Scientist: The target is an archaeal polymerase nucleotidyl transferase domain-containing protein: MERKLTILKPFFEDPNRKYSIRELSRILKINHTTVRQYLNKLVKEGFLSFKKEGLYSFYRIVLSKKTLNLKLYYNLEKLRESGLIEALEKKYDLPVIVLFGSYSSATDDITSDVDLCLISNIEKEVSTEKYEKVLNRKVSIHKFNKKSWEKTKKLNPNLVNSICNGIVLSGELEVL

The starting nanobody, numbered sequentially along its chain, is: EVQLVESGGGLVQAGGSLRLSCVASGISLSGYAMAWYRQPPGNERDWVATIGYIFTKYADSVKGRFTVSRDNAKNTLYLQMNSLEPEDTATYYCWDPRNDIWGQGTLVTVSS

In silico complex, binder last:
Amino acid sequence: MERKLTILKPFFEDPNRKYSIRELSRILKINHTTVRQYLNKLVKEGFLSFKKEGLYSFYRIVLSKKTLNLKLYYNLEKLRESGLIEALEKKYDLPVIVLFGSYSSATDDITSDVDLCLISNIEKEVSTEKYEKVLNRKVSIHKFNKKSWEKTKKLNPNLVNSICNGIVLSGELEVL
Amino acid sequence: EVQLVESGGGLVQAGGSLRLSCVASGISLSGYAMAWYRQPPGNERDWVATIGYIFTKYADSVKGRFTVSRDNAKNTLYLQMNSLEPEDTATYYCWDPRNDIWGQGTLVTVSS
């Protein structure tokens, strides 16, 4: 399992890209033979597809339900590892935090934002720029206080619906 | 208490090398992202490098010359700086994302 996730990480970070064995060996710092063995196993298991283009062999992620579940696990672990969620919990004293949008459904690519809903009555500035370097993604924080969240439920139901289809990372989201 | 202590700075001639260390206490570096920043005299802090989960990333100005690494057993982050240029003169800081804290910094001066 752990070696499988290690090989898949470049594909999860940039799902629109194809990779050669040489590129993955360089990125992962794993020898060519080992990389090839795991790639071929992942093709057989349905996570990757293989295609030969002239003299070169290329691998691409297959975005099946099985693959997306594993990518979601990867996205959530990466978000936790970044320290962003823990920092927000400390800064805003146990706020409501919801991950929504493409990152929460694992349909994100390298150009996608990490969309967070943050509900707290604490009025502090949120700086995400340092965390964007860690996450290799832009971070978009949609901050509400309790009053503005109640207004948003009525005035922008499409946004509320998007947030409700997300993943609650901290606190309890109140929608009714 | 979480603390970050940088060391290894000093005066070096252009073309030379230095290795910076950041020792963490009160927090484990294992499995978490860490970063190096630098603040040139009279300027803002600039991002230098991040050691993350799968990718290590560098600012364009230091690519090929600087290498970030870590030793989990010693709970220490390193920055190997080669082919130093006068423009690399700065106070260098490590950053802990989880607590959003900095070390005290270590001064690197690169002479012509």

All structures and binding effects discussed here are computed predictions, not measurements.

The first step is R98->Y in the binder's CDR3, where the arginine rests against target G83. What happens?

Colleague: The variant is predicted to bind far more weakly, and it has no reliable placement on the target. A rigid ring may fit poorly where a flexible, positive side chain lies near target E86.

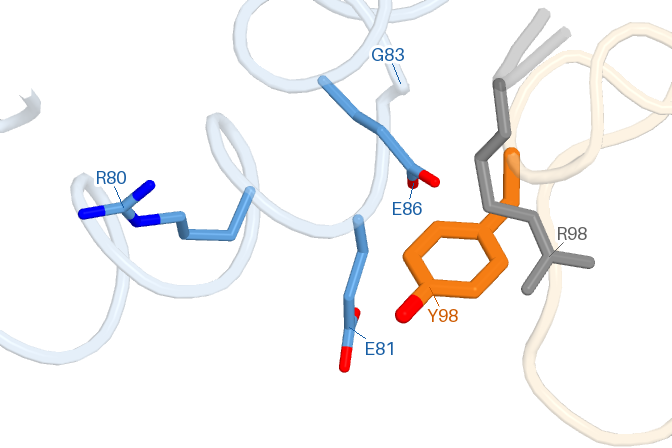
R98->Y near target R80, E81, G83 and E86, with the old side chain gray, the new one orange and target residues blue. Here and below, any dashes link polar atoms that lie close in one sampled model; the discussion ignores those that don't recur across predictions.

Scientist: What about P97->D? This proline lies against target Y131 and hydrogen-bonds to it through the backbone.

Colleague: That is predicted to be very harmful, leaving the binding mode uncertain. Shielding a carboxylate from water beside an aromatic ring is probably costly.

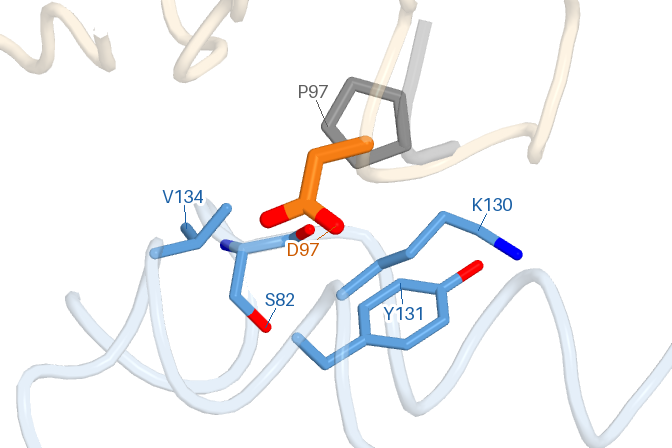
P97->D, overlaid on the earlier pose, with target S82, K130, Y131 and V134.

Scientist: And I54->G/P97->A, which trims that proline and the CDR2 isoleucine touching target K9?

Colleague: Predicted binding is about unchanged, so the starting design remains the incumbent. Binder G54 only grazes target K9, A97 keeps the backbone bond to target Y131, and R98 gains a salt bridge to target E86. That gain may offset the lost packing.

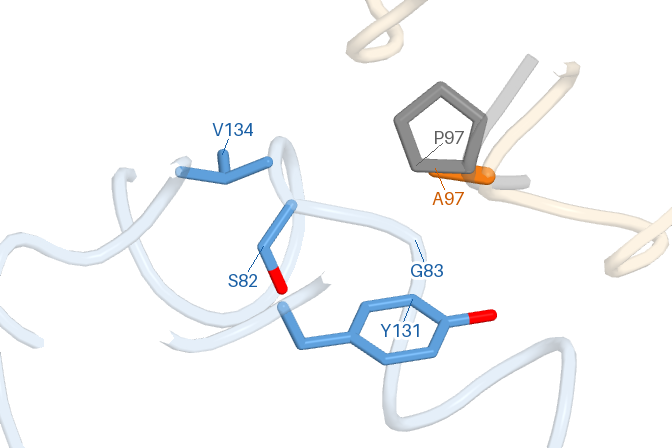
P97->A with target S82, G83, Y131 and V134.

Scientist: Binder W95 lies against target K130 and Y131. How does W95->A fare?

Colleague: It is a far poorer predicted binder, with no dependable pose. Alanine presumably cannot replace the broad surface that the indole offers to the lysine's hydrocarbon chain and the tyrosine ring.

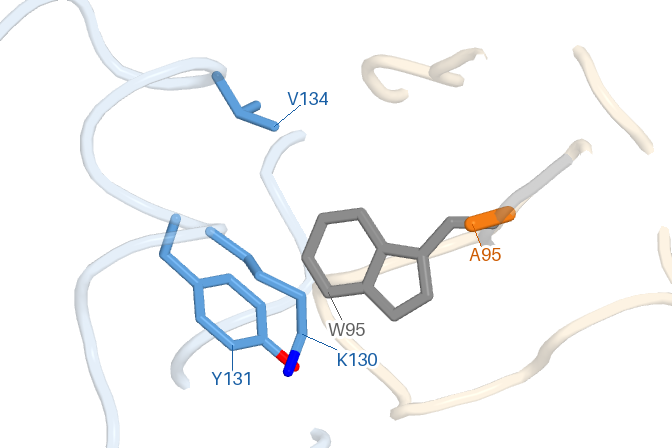
W95->A, overlaid on the earlier pose, with target K130, Y131 and V134.

Scientist: Next is Y53->N/R98->Y. The CDR2 tyrosine contacts target K9, Y74 and E81, while the arginine meets target G83.

Colleague: The pair is predicted to bind much more weakly, and its contacts are uncertain. R98->Y does that alone, so this says little about the asparagine.

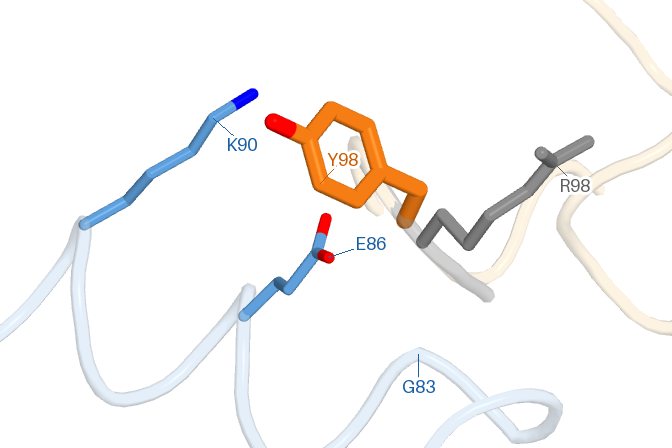
R98->Y with target G83, E86 and K90.

Scientist: Y32->K/F55->R replaces aromatics touching target E81 and E13, respectively. What do positive charges do there?

Colleague: Together they are predicted to be very harmful. No trustworthy complex emerges, despite the nearby glutamates. Lost ring packing may outweigh any charge attraction, though neither mutation can be singled out.

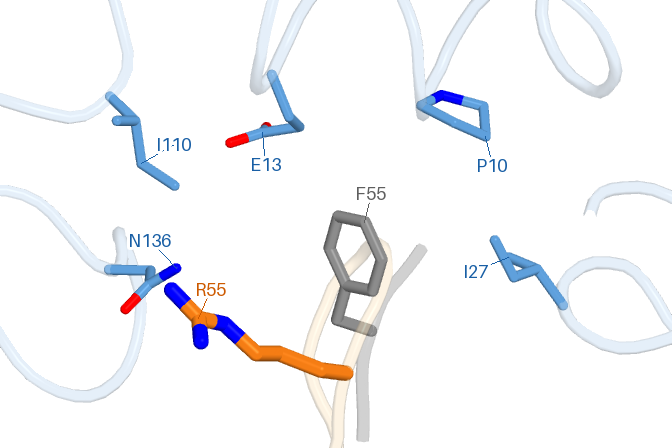
F55->R with target P10, E13, I27, I110 and N136.

Scientist: Then A33->W/D100->Q? The alanine touches target V134, and the aspartate forms a salt bridge with target K130.

Colleague: This is a much poorer predicted binder, without a settled position. The tryptophan could crowd a tight space, and the glutamine gives up a charge pair. Either might be enough.

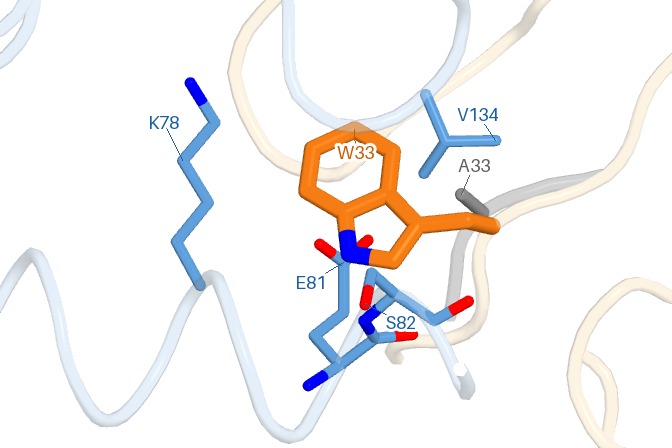
A33->W, overlaid on the earlier pose, with target K78, E81, S82 and V134.

Scientist: W95->Y/P97->L changes two binder residues resting on target Y131, the tryptophan also meeting target K130. What follows?

Colleague: Predicted binding is far weaker, and the arrangement is unresolved. A smaller ring may cover this patch less well, or leucine may be too bulky beside it.

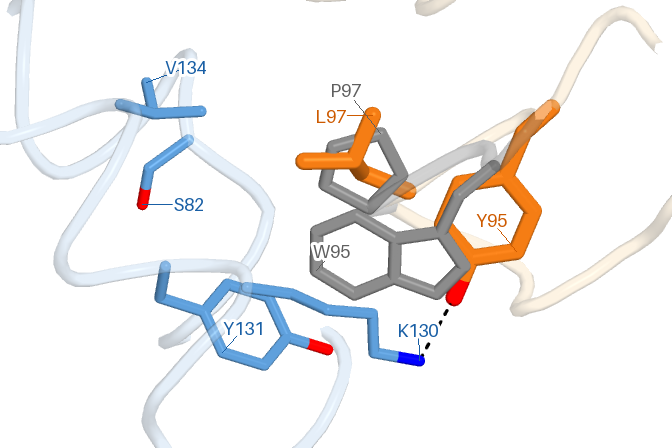
W95->Y/P97->L with target S82, K130, Y131 and V134.

Scientist: How about T50->R, where the CDR2 threonine sits against target V134?

Colleague: The mutation is predicted to be very harmful, and no convincing docking remains. A long, charged side chain probably suits this close, nonpolar contact badly.

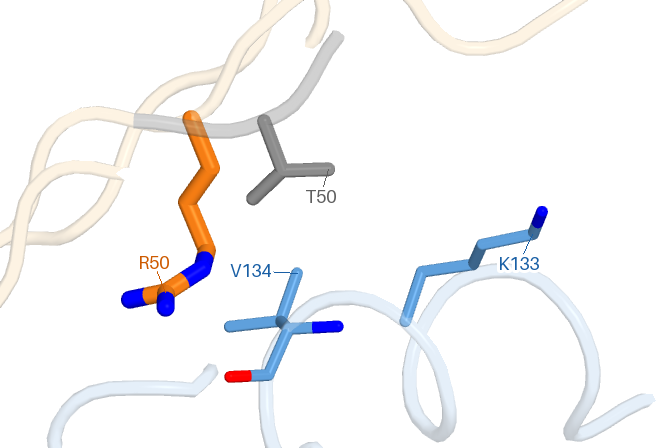
T50->R with target K133 and V134.

Scientist: In G52->N/N99->Q, the glycine just brushes target E81 and the original asparagine hydrogen-bonds to target K90. What is the result?

Colleague: The variant is predicted to bind far more weakly and cannot be placed reliably. Adding a side chain at the glycine or lengthening the hydrogen-bonding amide could each disturb the fit.

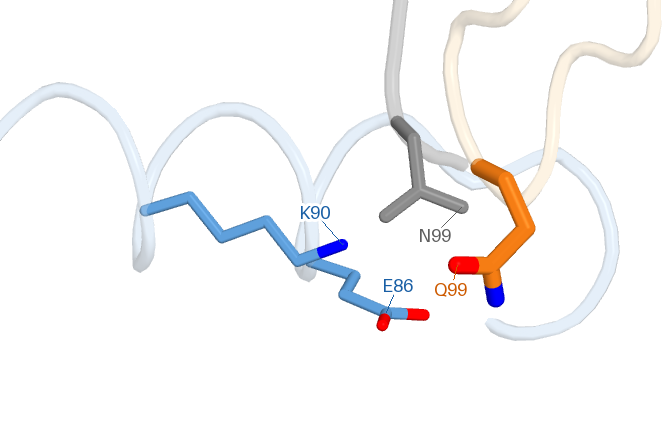
N99->Q with target E86 and K90.

Scientist: What does Y32->W do? This CDR1 tyrosine leans on target E81.

Colleague: It is predicted to bind more tightly and becomes the incumbent, so W32 is carried forward. The indole spreads across target R80, E81 and G83, and binder G31 gains a backbone hydrogen bond to target R80. CDR2 adjusts too: I54 moves its packing from target K9 to K78 and gains a backbone bond to target E81, while binder Y53 stops packing against that glutamate. The larger ring likely covers this helix end more fully, which fits the idea that the earlier lysine sacrifices useful aromatic surface.

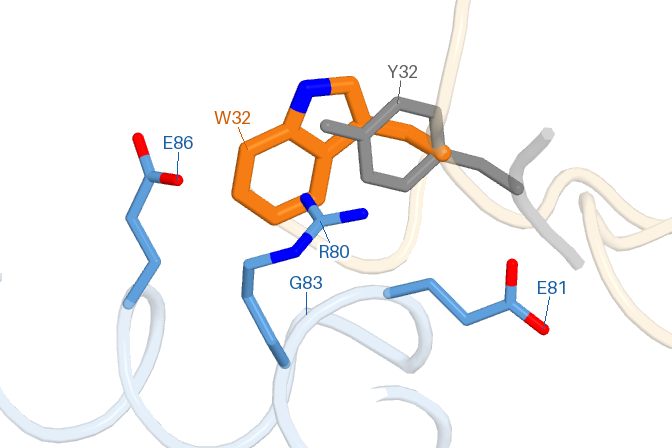
Y32->W with target R80, E81, G83 and E86.

Scientist: On that background comes K57->D, reversing the charge of a CDR2 lysine that hydrogen-bonds to target N136.

Colleague: It is predicted to be harmless but no real help, and the incumbent stays. Binder D57 forms a salt bridge with target K9, which gains packing from binder F55 but loses a backbone bond from binder I54. These exchanges appear to cancel.

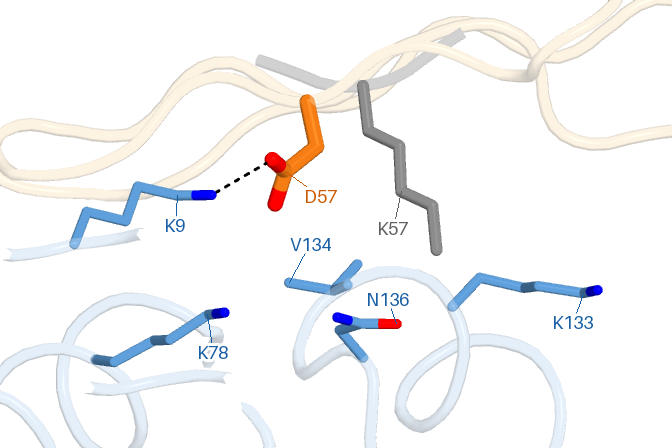
K57->D with target K9, K78, K133, V134 and N136.

Scientist: And Y53->K/W95->Y? Binder Y53 now bonds through its backbone to target E81, and W95 still covers target K130 and Y131.

Colleague: That makes a far poorer predicted binder with an uncertain interface. Both pairs containing W95->Y fare badly, which casts suspicion on it without isolating it.

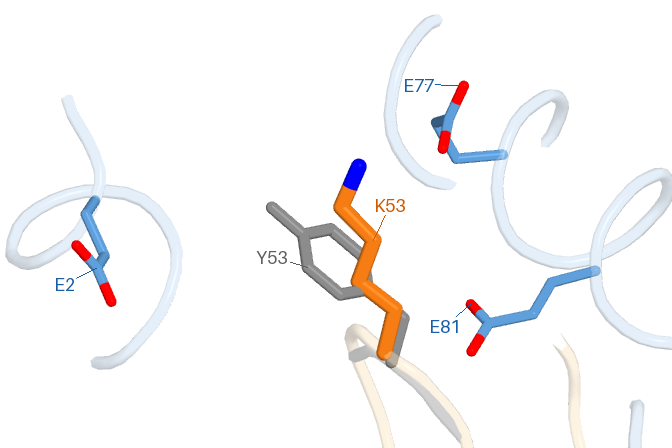
Y53->K with target E2, E77 and E81.

Scientist: T56->I alters a CDR2 residue with no consistent target contact. How does it compare?

Colleague: It is predicted to bind more weakly than the incumbent. The isoleucine makes no lasting contact either, so the contacts don't explain the loss.

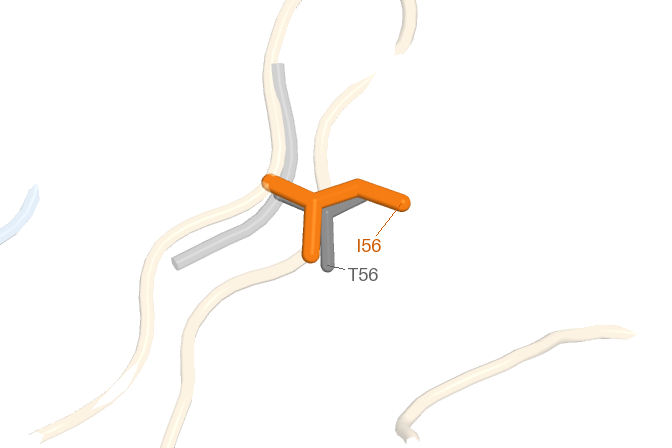
T56->I, with no target residue close enough to be drawn.

Scientist: What about N99->K, at the CDR3 asparagine that hydrogen-bonds to target K90?

Colleague: Much weaker binding is predicted, with no credible pose. Lysine cannot accept a hydrogen bond from target K90 and would probably repel it.

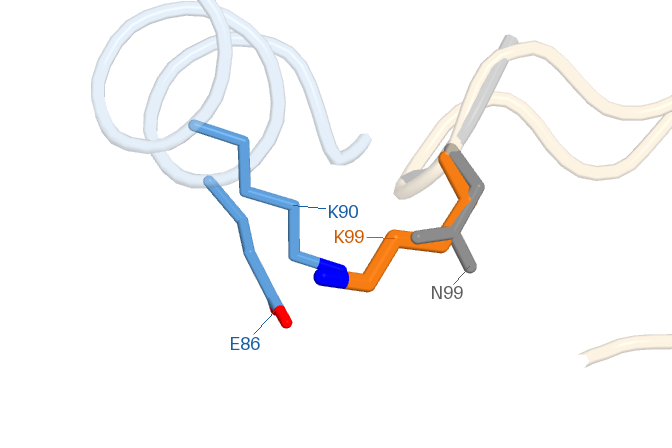
N99->K, overlaid on the earlier pose, with target E86 and K90.

Scientist: And G52->N by itself, at the glycine lightly touching target E81?

Colleague: It is predicted to be very harmful, leaving the complex ill-defined. There may be no room for a side chain, or the loop may need glycine's backbone freedom. This could also account for the earlier pair, so the effect of N99->Q remains unknown.

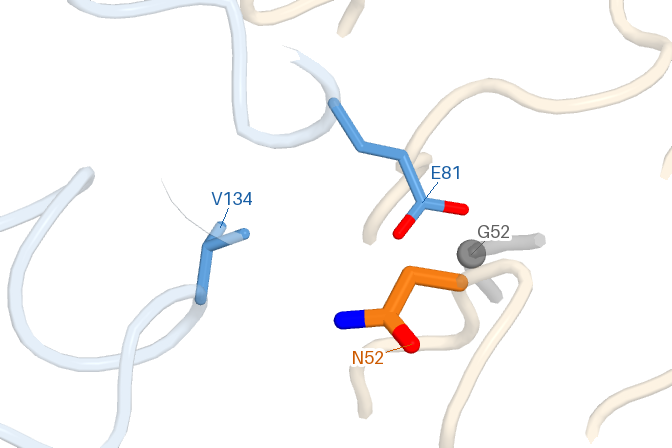
G52->N with target E81 and V134.

Scientist: Y53->D/K57->D puts two acids in CDR2. The tyrosine's backbone bonds to target E81, and the lysine bonds to target N136. How does that fare?

Colleague: It is a better predicted binder and becomes the incumbent. Binder D57 forms salt bridges with both target K9 and K78. Binder D53 keeps the backbone bond and rests against target E81, despite their like charges. Elsewhere, binder W32 reaches target E86 and framework Y37 bonds to the backbone of target K130, while binder I54 loses its backbone bond to target K9.

Since K57->D alone is neutral, Y53->D seems to matter, by itself or in combination. Perhaps the smaller residue lets the loop settle where D57 reaches both lysines.

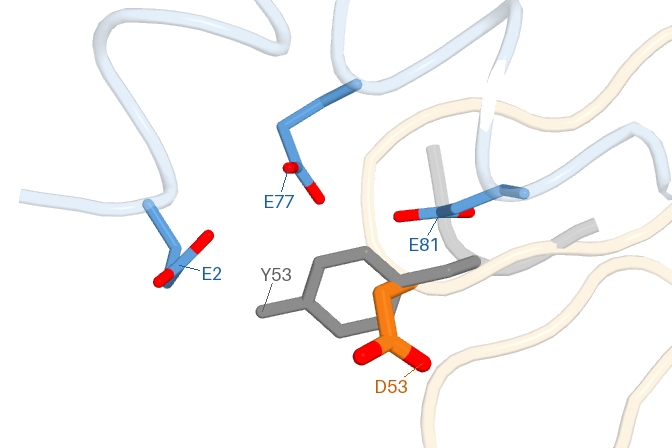
Y53->D with target E2, E77 and E81.

Scientist: Which design is best overall?

Colleague: The one carrying Y32->W/Y53->D/K57->D, which has a confidently modelled interface and is predicted to bind far more tightly than the start: EVQLVESGGGLVQAGGSLRLSCVASGISLSGWAMAWYRQPPGNERDWVATIGDIFTDYADSVKGRFTVSRDNAKNTLYLQMNSLEPEDTATYYCWDPRNDIWGQGTLVTVSS

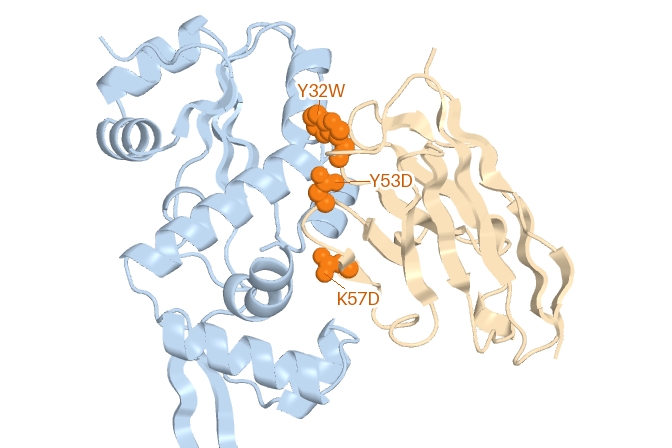
The final complex, with the target pale blue, the binder pale orange and side chains that differ from the start as orange spheres.

Scientist: So what does this target want from a binder?

Colleague: The predictions favor a large aromatic at binder position 32, covering target R80, E81, G83 and E86. In CDR2 they favor aspartates at 53 and 57 together, the latter pairing with target K9 and K78. Between them, hydrophobic I54 lies against target Y74, E77 and K78, and F55 against target K9, K78, E81 and V134.

The favored design also keeps binder W95 on target K130 and Y131, with acidic D100 and framework Y37 and W102 around that lysine, and framework W47 on target K133. It retains the binder's flexible R98 near target E86 and the neutral amide of N99 facing target K90. Compact residues appear to suit binder positions 33, 50, 52 and 97.

The predictions argue against alanine at binder position 95, aspartate at 97, tyrosine at 98, lysine at 99, arginine at 50 and asparagine at 52. They also favor threonine over isoleucine at 56, even though neither makes steady contact with the target.